Client: The target is an O-methyltransferase domain-containing protein from Selaginella moellendorffii.

Target sequence: MEALDSYHMMLSLAESFSTPFVIKAIIKLGIPNILAKSDKPIHVDEICTILQAATGQAHNSEIVRRLMQSLCRKNIFEEQPAGVFGHNSLSRWLIDGTPKSFASLFLLTTSEAGQAAWHHLHELALEGTSSSTSAFAKAHGKSIFEFAANDPVFADLWFGFLNSFGHIIINGVLEGYDGFQSVAQVLVDVGGGTGLSVSKIVQAFPHIKGVNFDLPHTIASGTQNFPGVEHIAGDMFESVPKGDAIYMQKVLHNWNDEKAKAVLKNCYNALPVGGKIIIVDHIFDPHQKTVIDQDLGMLVFTGGKQRSASEWRELLASQGFSNVNFKPLPAVKFQAVIEAFK

Starting minibinder: SDSELSSLSSSSARFFYNRVMSQISVLEAAESSGDDSDEQAEYVFAKIRVFVRRLFAGDLELAQEYIQRFKDAPVGDWRAILQEAYDEWKERQ

Structure prediction before any mutation:
Amino acid sequence: MEALDSYHMMLSLAESFSTPFVIKAIIKLGIPNILAKSDKPIHVDEICTILQAATGQAHNSEIVRRLMQSLCRKNIFEEQPAGVFGHNSLSRWLIDGTPKSFASLFLLTTSEAGQAAWHHLHELALEGTSSSTSAFAKAHGKSIFEFAANDPVFADLWFGFLNSFGHIIINGVLEGYDGFQSVAQVLVDVGGGTGLSVSKIVQAFPHIKGVNFDLPHTIASGTQNFPGVEHIAGDMFESVPKGDAIYMQKVLHNWNDEKAKAVLKNCYNALPVGGKIIIVDHIFDPHQKTVIDQDLGMLVFTGGKQRSASEWRELLASQGFSNVNFKPLPAVKFQAVIEAFK
Amino acid sequence: SDSELSSLSSSSARFFYNRVMSQISVLEAAESSGDDSDEQAEYVFAKIRVFVRRLFAGDLELAQEYIQRFKDAPVGDWRAILQEAYDEWKERQ
Repeated sequence: MEALDSYHMMLSLAESFSTPFVIKAIIKLGIPNILAKSDKPIHVDEICTILQAATGQAHNSEIVRRLMQSLCRKNIFEEQPAGVFGHNSLSRWLIDGTPKSFASLFLLTTSEAGQAAWHHLHELALEGTSSSTSAFAKAHGKSIFEFAANDPVFADLWFGFLNSFGHIIINGVLEGYDGFQSVAQVLVDVGGGTGLSVSKIVQAFPHIKGVNFDLPHTIASGTQNFPGVEHIAGDMFESVPKGDAIYMQKVLHNWNDEKAKAVLKNCYNALPVGGKIIIVDHIFDPHQKTVIDQDLGMLVFTGGKQRSASEWRELLASQGFSNVNFKPLPAVKFQAVIEAFK
Repeated sequence: SDSELSSLSSSSARFFYNRVMSQISVLEAAESSGDDSDEQAEYVFAKIRVFVRRLFAGDLELAQEYIQRFKDAPVGDWRAILQEAYDEWKERQ
């Protein structure tokens, strides 16, 4: 009995990769968006009629039904009655065209470029491999950031993922952290991407002038015009624009300690005496499954890592910061604001 | 600037066209139902802007003309404008 249970558990693990690929398939078919446009659930035969009208190609309703039923078993979509499908709270995350959509996340992680990285994971364990090397870099000969700069489809998925995740994070920060009130005037968002995060901070605290700072190609291709926000192109490893406070949301987890220290040194030099740095990131806890799985993603894709509270203190102190405070974010589980002073 | 965007292959252009068309259709449905569509409209417009700039990476004036047409048009016209932009890009290939 115990051996039979472990047999089934191990088989289940071997088969668990399929769900992300089924999700990819139905996103590529456009089924989440078809269902989103209807005020009621749709029979699979009608779904296939809509697909034929949109693409000019007949679709196999038996295959579509089997894909949809696979997801329904995981509480993604509802089937009621048999063969009739509609959205539920989980499947609404898959609707493409909203700021919070996870469509890009699933397309990114199941992409050929994304999947190629996982084939190199065991190679990272070899003695002599740099701790800054990612499995992605082993697969592609360049960092994920360099890869995205030269592949427009991958870049779309990458920035789409960052936008949806960033949207969720900044809302949680504004709910759980009140330290923006004390920023004198200029807040520099280092690695701020589209400028979304700093724009929401400026909306909530209108006395702040927002500066969105990121790489030249990010500023050229991915920014939005936001009131009260200036976009500045540069390289955070070279210098950081001067400001009264610095904000970094989900930046340092992409980098090993050597590179993170270089960024922090530039941030320190950009701050006045008494100025603060505001970092949003995970506080690593080895007893939390979700935190472990996300740390593994850092190893695979960027060569970075999540850090414990003691590791954050040591990292910040090593670059001259003091008075390190952790402000947990209830709305964004396992993440905190890490606040420190020059 | 905008000229730093890489040009699109035929398969990449088709990927973006199909995806953005689908995103516009969801925005159209959200606006009809009275859902929170202003933030969604800004999101979809940002996707359109990036796509148009990539389609016409070598012709900044044409890209800006299309972007302005999207800005001036109601959402209900966006799919037609996008189809015109995509068809013009195909003619230039």

Consultant: Every structure and binding change discussed here is a computational prediction rather than an experimental observation.

Client: What does E4R+F15L do to the binder?

Consultant: Predicted binding is weaker. F15, in the binder's first helix, rests against target V153, a contact the smaller leucine loses. Binder E4, in the opening loop, only grazes the target, and arginine finds no lasting partner. Lost hydrophobic packing is a plausible cause, though the substitutions are not separated.

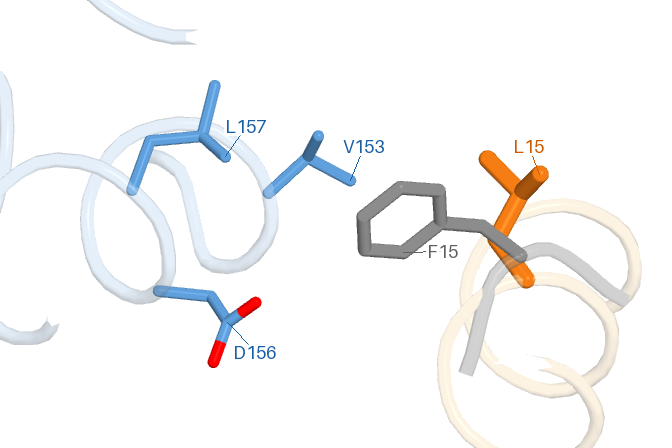
F15L beside target V153, D156 and L157, with the old side chain gray, the new one orange and target residues blue. These views use one predicted model apiece and draw its polar contacts as dashes; the text goes by what most predictions agree on, which may be fewer bonds.

Client: How about S22F+E42Q?

Consultant: Predicted affinity decreases. In the first helix, S22 hydrogen-bonds to target N33. Phenylalanine reaches target L29 and G30 and has a backbone hydrogen bond with N33, but may suit this spot less than a small hydroxyl does. Binder position 42, in the second helix, skims target Q224 either way.

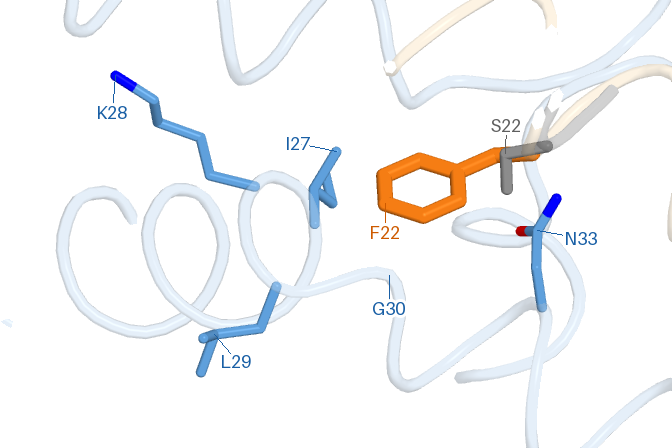
S22F with target L29, G30 and N33.

Client: And D35G+Q40A+Y43F?

Consultant: The modelled interface deteriorates. In the second helix, Q40 hydrogen-bonds to the backbone of target G97 and leans on T98; alanine does neither. Binder F43 keeps the tyrosine's contacts with target G97, T98 and P99, and loop position 35 stays unengaged. The loss at Q40 is the visible suspect, although glycine might also loosen the loop.

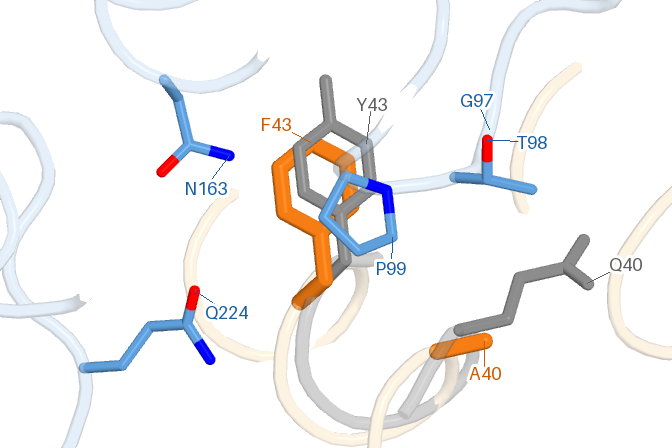
Y43F and Q40A near target G97, T98 and P99.

Client: What happens with E4M+S25H+Q40Y?

Consultant: Predicted binding is much weaker. In the first helix, H25 packs and hydrogen-bonds with target K37, which serine only brushed. Binder Y40 lies against target T98 and P99 but gives up the G97 hydrogen bond, and M4 has no stable contact. These mixed changes do not readily explain so large a drop.

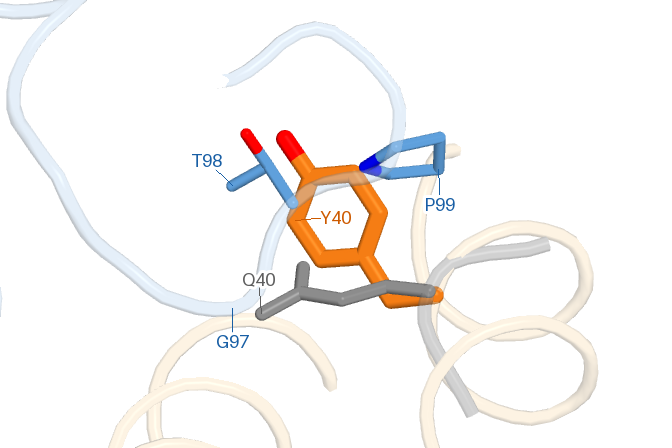
Q40Y beside target G97, T98 and P99.

Client: What about R19Q+E42H?

Consultant: This pair is predicted to be very harmful. R19, in the first helix, forms salt bridges with target D96 and D156 and a hydrogen bond with S104. Shorter, neutral glutamine cannot pair its charge with two carboxylates, which probably matters more than changing the marginal binder E42. The design cannot be placed reliably on the target, so its contacts are unknown.

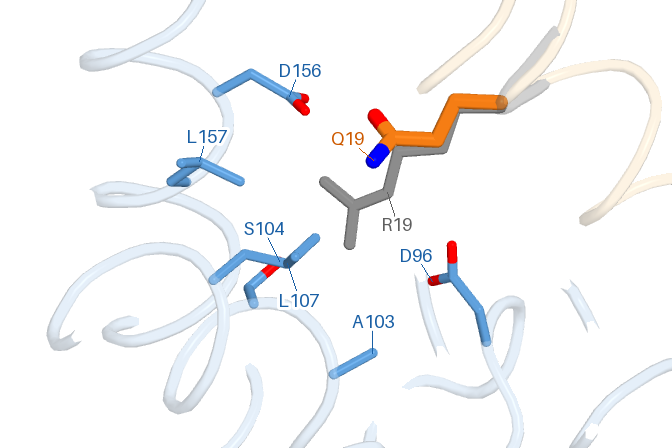
R19Q laid onto the earlier design's pose, with target D96, S104 and D156.

Client: And R19N+R54V?

Consultant: Predicted affinity decreases sharply, again without a trustworthy binding position. Asparagine also lacks the reach and charge of R19. The second substitution removes an arginine in the second helix that rested on target P152, so the blame may be shared.

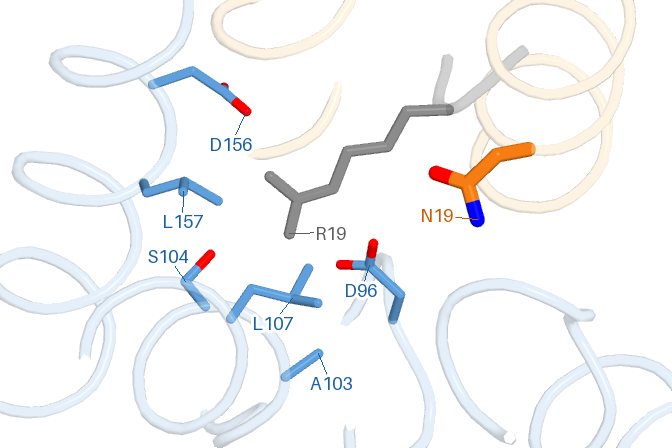
R19N with target D96, S104 and D156.

Client: How does S12W+S25D fare?

Consultant: The modelled interface deteriorates badly. Both serines, in the first helix, had only glancing contacts. W12 now covers target P152 and V153, while binder L8 loses its hold on P152. D25 meets target K37 without forming a salt bridge, and binder S22 gains a backbone hydrogen bond with target N33. The bulky tryptophan may displace useful packing, but that is only an inference.

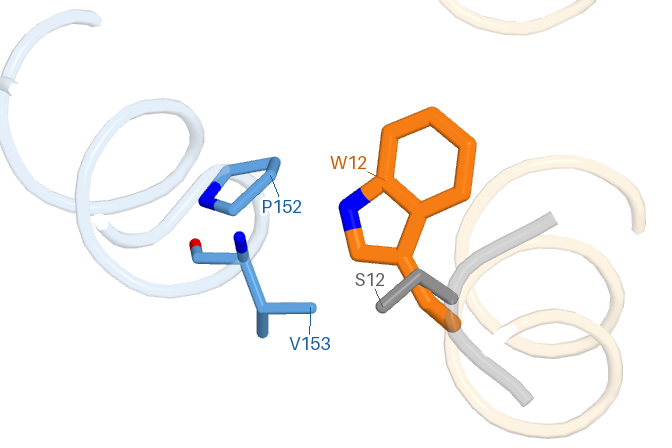
S12W next to target P152 and V153.

Client: What comes of Q23S+A29L+R54N?

Consultant: Predicted binding is about the same, so the starting design remains the current lead. In the first helix, S23 still touches target G97 but loses glutamine's hydrogen bond to D96, and L29 engages target K37 less than alanine did. Binder N54 keeps the contact with target P152. Binder S22 and V26 let go of target N33, with V26 gaining target T98. Some polar contacts therefore seem dispensable, or their loss is offset.

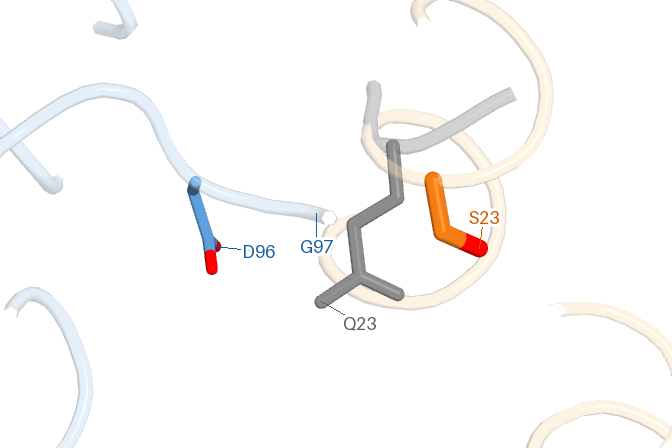
Q23S beside target D96 and G97.

Client: What about F16L+V50T?

Consultant: Predicted affinity increases, and this design becomes the current lead. In the second helix, V50 simply rested against target S221; threonine is similar in size and adds a hydroxyl, forming a hydrogen bond to that residue's backbone. In the first helix, L16 keeps target V153 and D156 but releases P152, while neighbouring binder F15 gains target L157. The new bond, the repacking or both could be responsible.

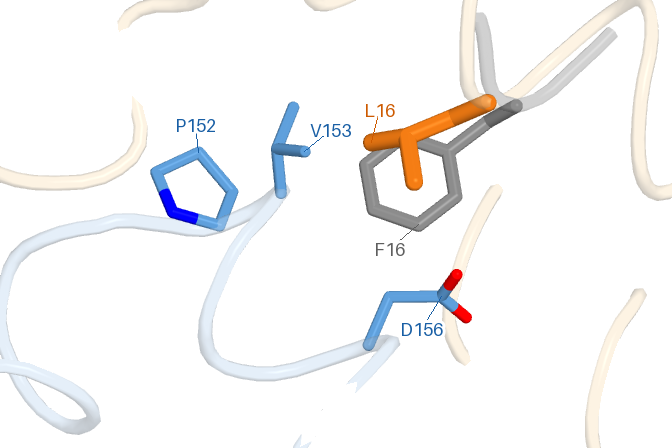
F16L with target P152, V153 and D156.

Client: Starting from that lead, what does S25Q+K47L do?

Consultant: Predicted binding is far weaker. In the current lead, S25 hydrogen-bonds to target K37, which glutamine hardly touches. K47, in the second helix, forms a salt bridge with target D156 that leucine cannot replace. The binder also shifts, losing hydrogen bonds to target N33 and D96. The two original side chains may help hold it in register.

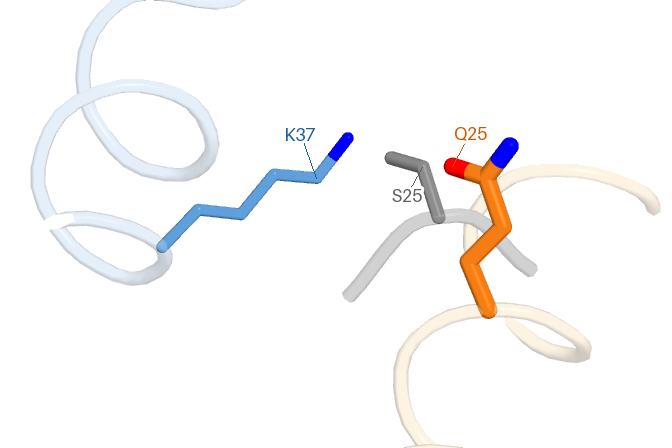
S25Q beside target K37.

Client: And S6P+S33K+R54Y?

Consultant: The modelled interface improves, making this the current lead. Neither serine had a lasting contact. Now P6, in the opening loop, sits against target N150 and P152, and binder K33, in the first helix, hydrogen-bonds to the backbone of target A36. Y54 takes over arginine's contact with target P152, while binder F15 loses target L157. Proline may stiffen the loop, and aromatic rings often stack well on proline, but no single substitution can be credited.

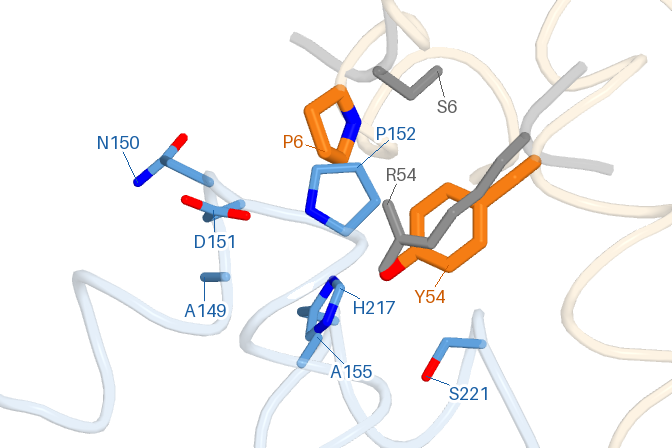
R54Y and S6P near target N150 and P152.

Client: How does E39Y+E42H compare with that lead?

Consultant: Predicted affinity decreases greatly. E39, in the second helix, has a salt bridge with target K200, a hydrogen bond with H167 and packing with P99. Tyrosine trades these for contact with K200 and a hydrogen bond to target Q203. Binder H42 settles against target Q224 and F226, while binder S25 loses its bond to target K37. The added surface apparently does not repay the lost charge pairing, though H42 could itself be costly.

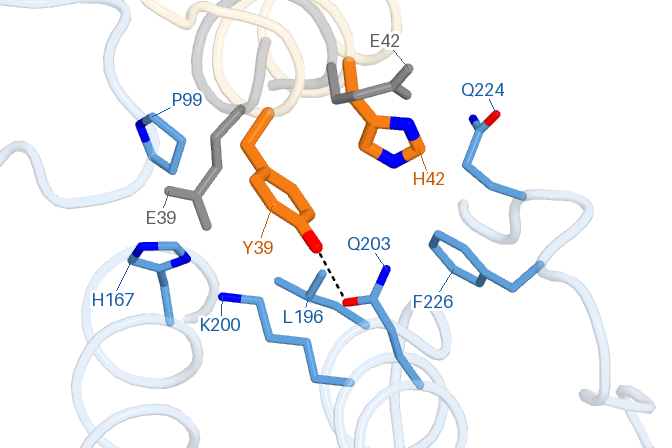
E39Y and E42H with target H167, K200, Q203, Q224 and F226.

Client: What is the effect of L8F+R19V+Y43F?

Consultant: It is predicted to be severely harmful. Binder F8, in the opening loop, still meets target P152, and F43 retains the tyrosine's packing. V19, however, scarcely reaches target D96 and D156, so both salt bridges and the S104 hydrogen bond vanish. Every design replacing R19 suffers heavily, which points to that arginine even though it is never changed alone.

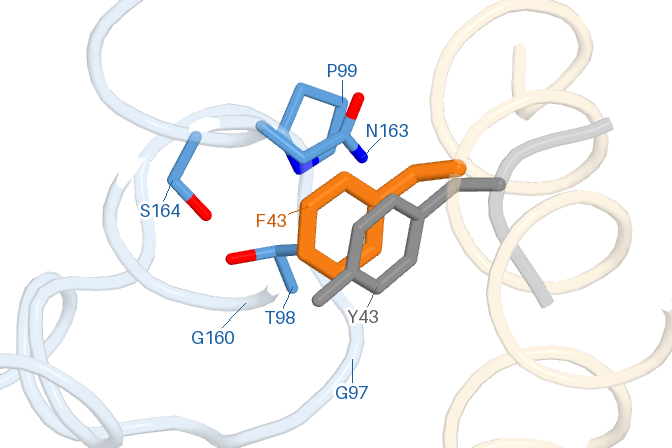
Y43F near target G97, T98, P99 and N163.

Client: And L8I+V44I?

Consultant: These substitutions are predicted to be harmless, with no clear gain, so the current lead stands. Binder I8 touches target P152 as leucine did, and position 44, in the second helix, still only grazes target G97. Binder Q40 regains its hydrogen bond to the G97 backbone without evident benefit. Such conservative swaps probably leave the fit much as it was.

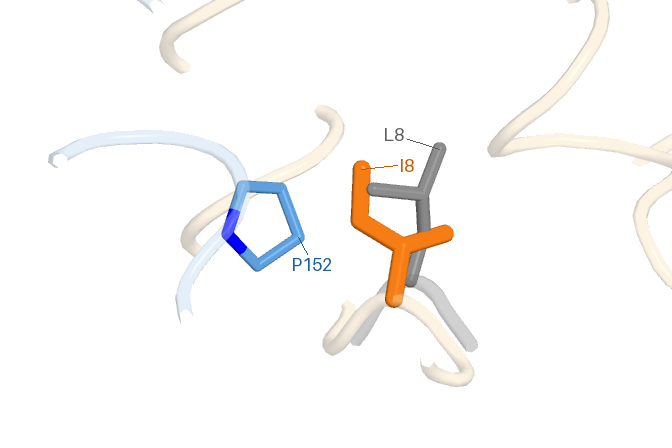
L8I beside target P152.

Client: Which design is best overall?

Consultant: It carries F16L+V50T and S6P+S33K+R54Y. Its predicted binding is stronger than that of the starting design, and its interface is modelled with confidence.

Final sequence: SDSELPSLSSSSARFLYNRVMSQISVLEAAESKGDDSDEQAEYVFAKIRTFVRYLFAGDLELAQEYIQRFKDAPVGDWRAILQEAYDEWKERQ

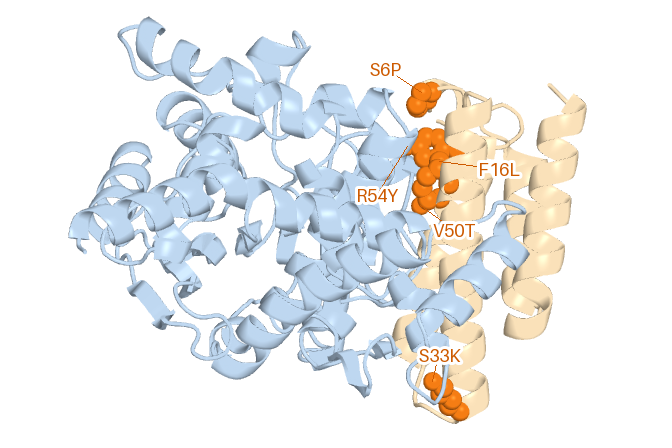
The final complex, with the target pale blue, the binder pale orange and side chains that differ from the start as orange spheres.

Client: What does this target want from a binder?

Consultant: The predictions favor matched charges: a long, positive arginine at binder position 19 between target D96 and D156, lysine at 47 facing D156, and glutamate at 39 facing target K200 and H167.

Around target P152 and V153, they favor nonpolar and aromatic packing from binder P6, L8 or I8, F15, L16 and Y54. Small hydroxyl side chains appear to suit binder positions 22, 25 and 50, facing target N33, K37 and the S221 backbone. Binder K33 reaches the backbone of target A36, while binder Q40 and Y43 cover the target loop from G97 to P99.

The predictions argue against neutralizing positions 19, 39 or 47, or putting large rings at 12, 22 or 40, even where new contacts appear. Since the substitutions all come in groups, each preference remains an inference.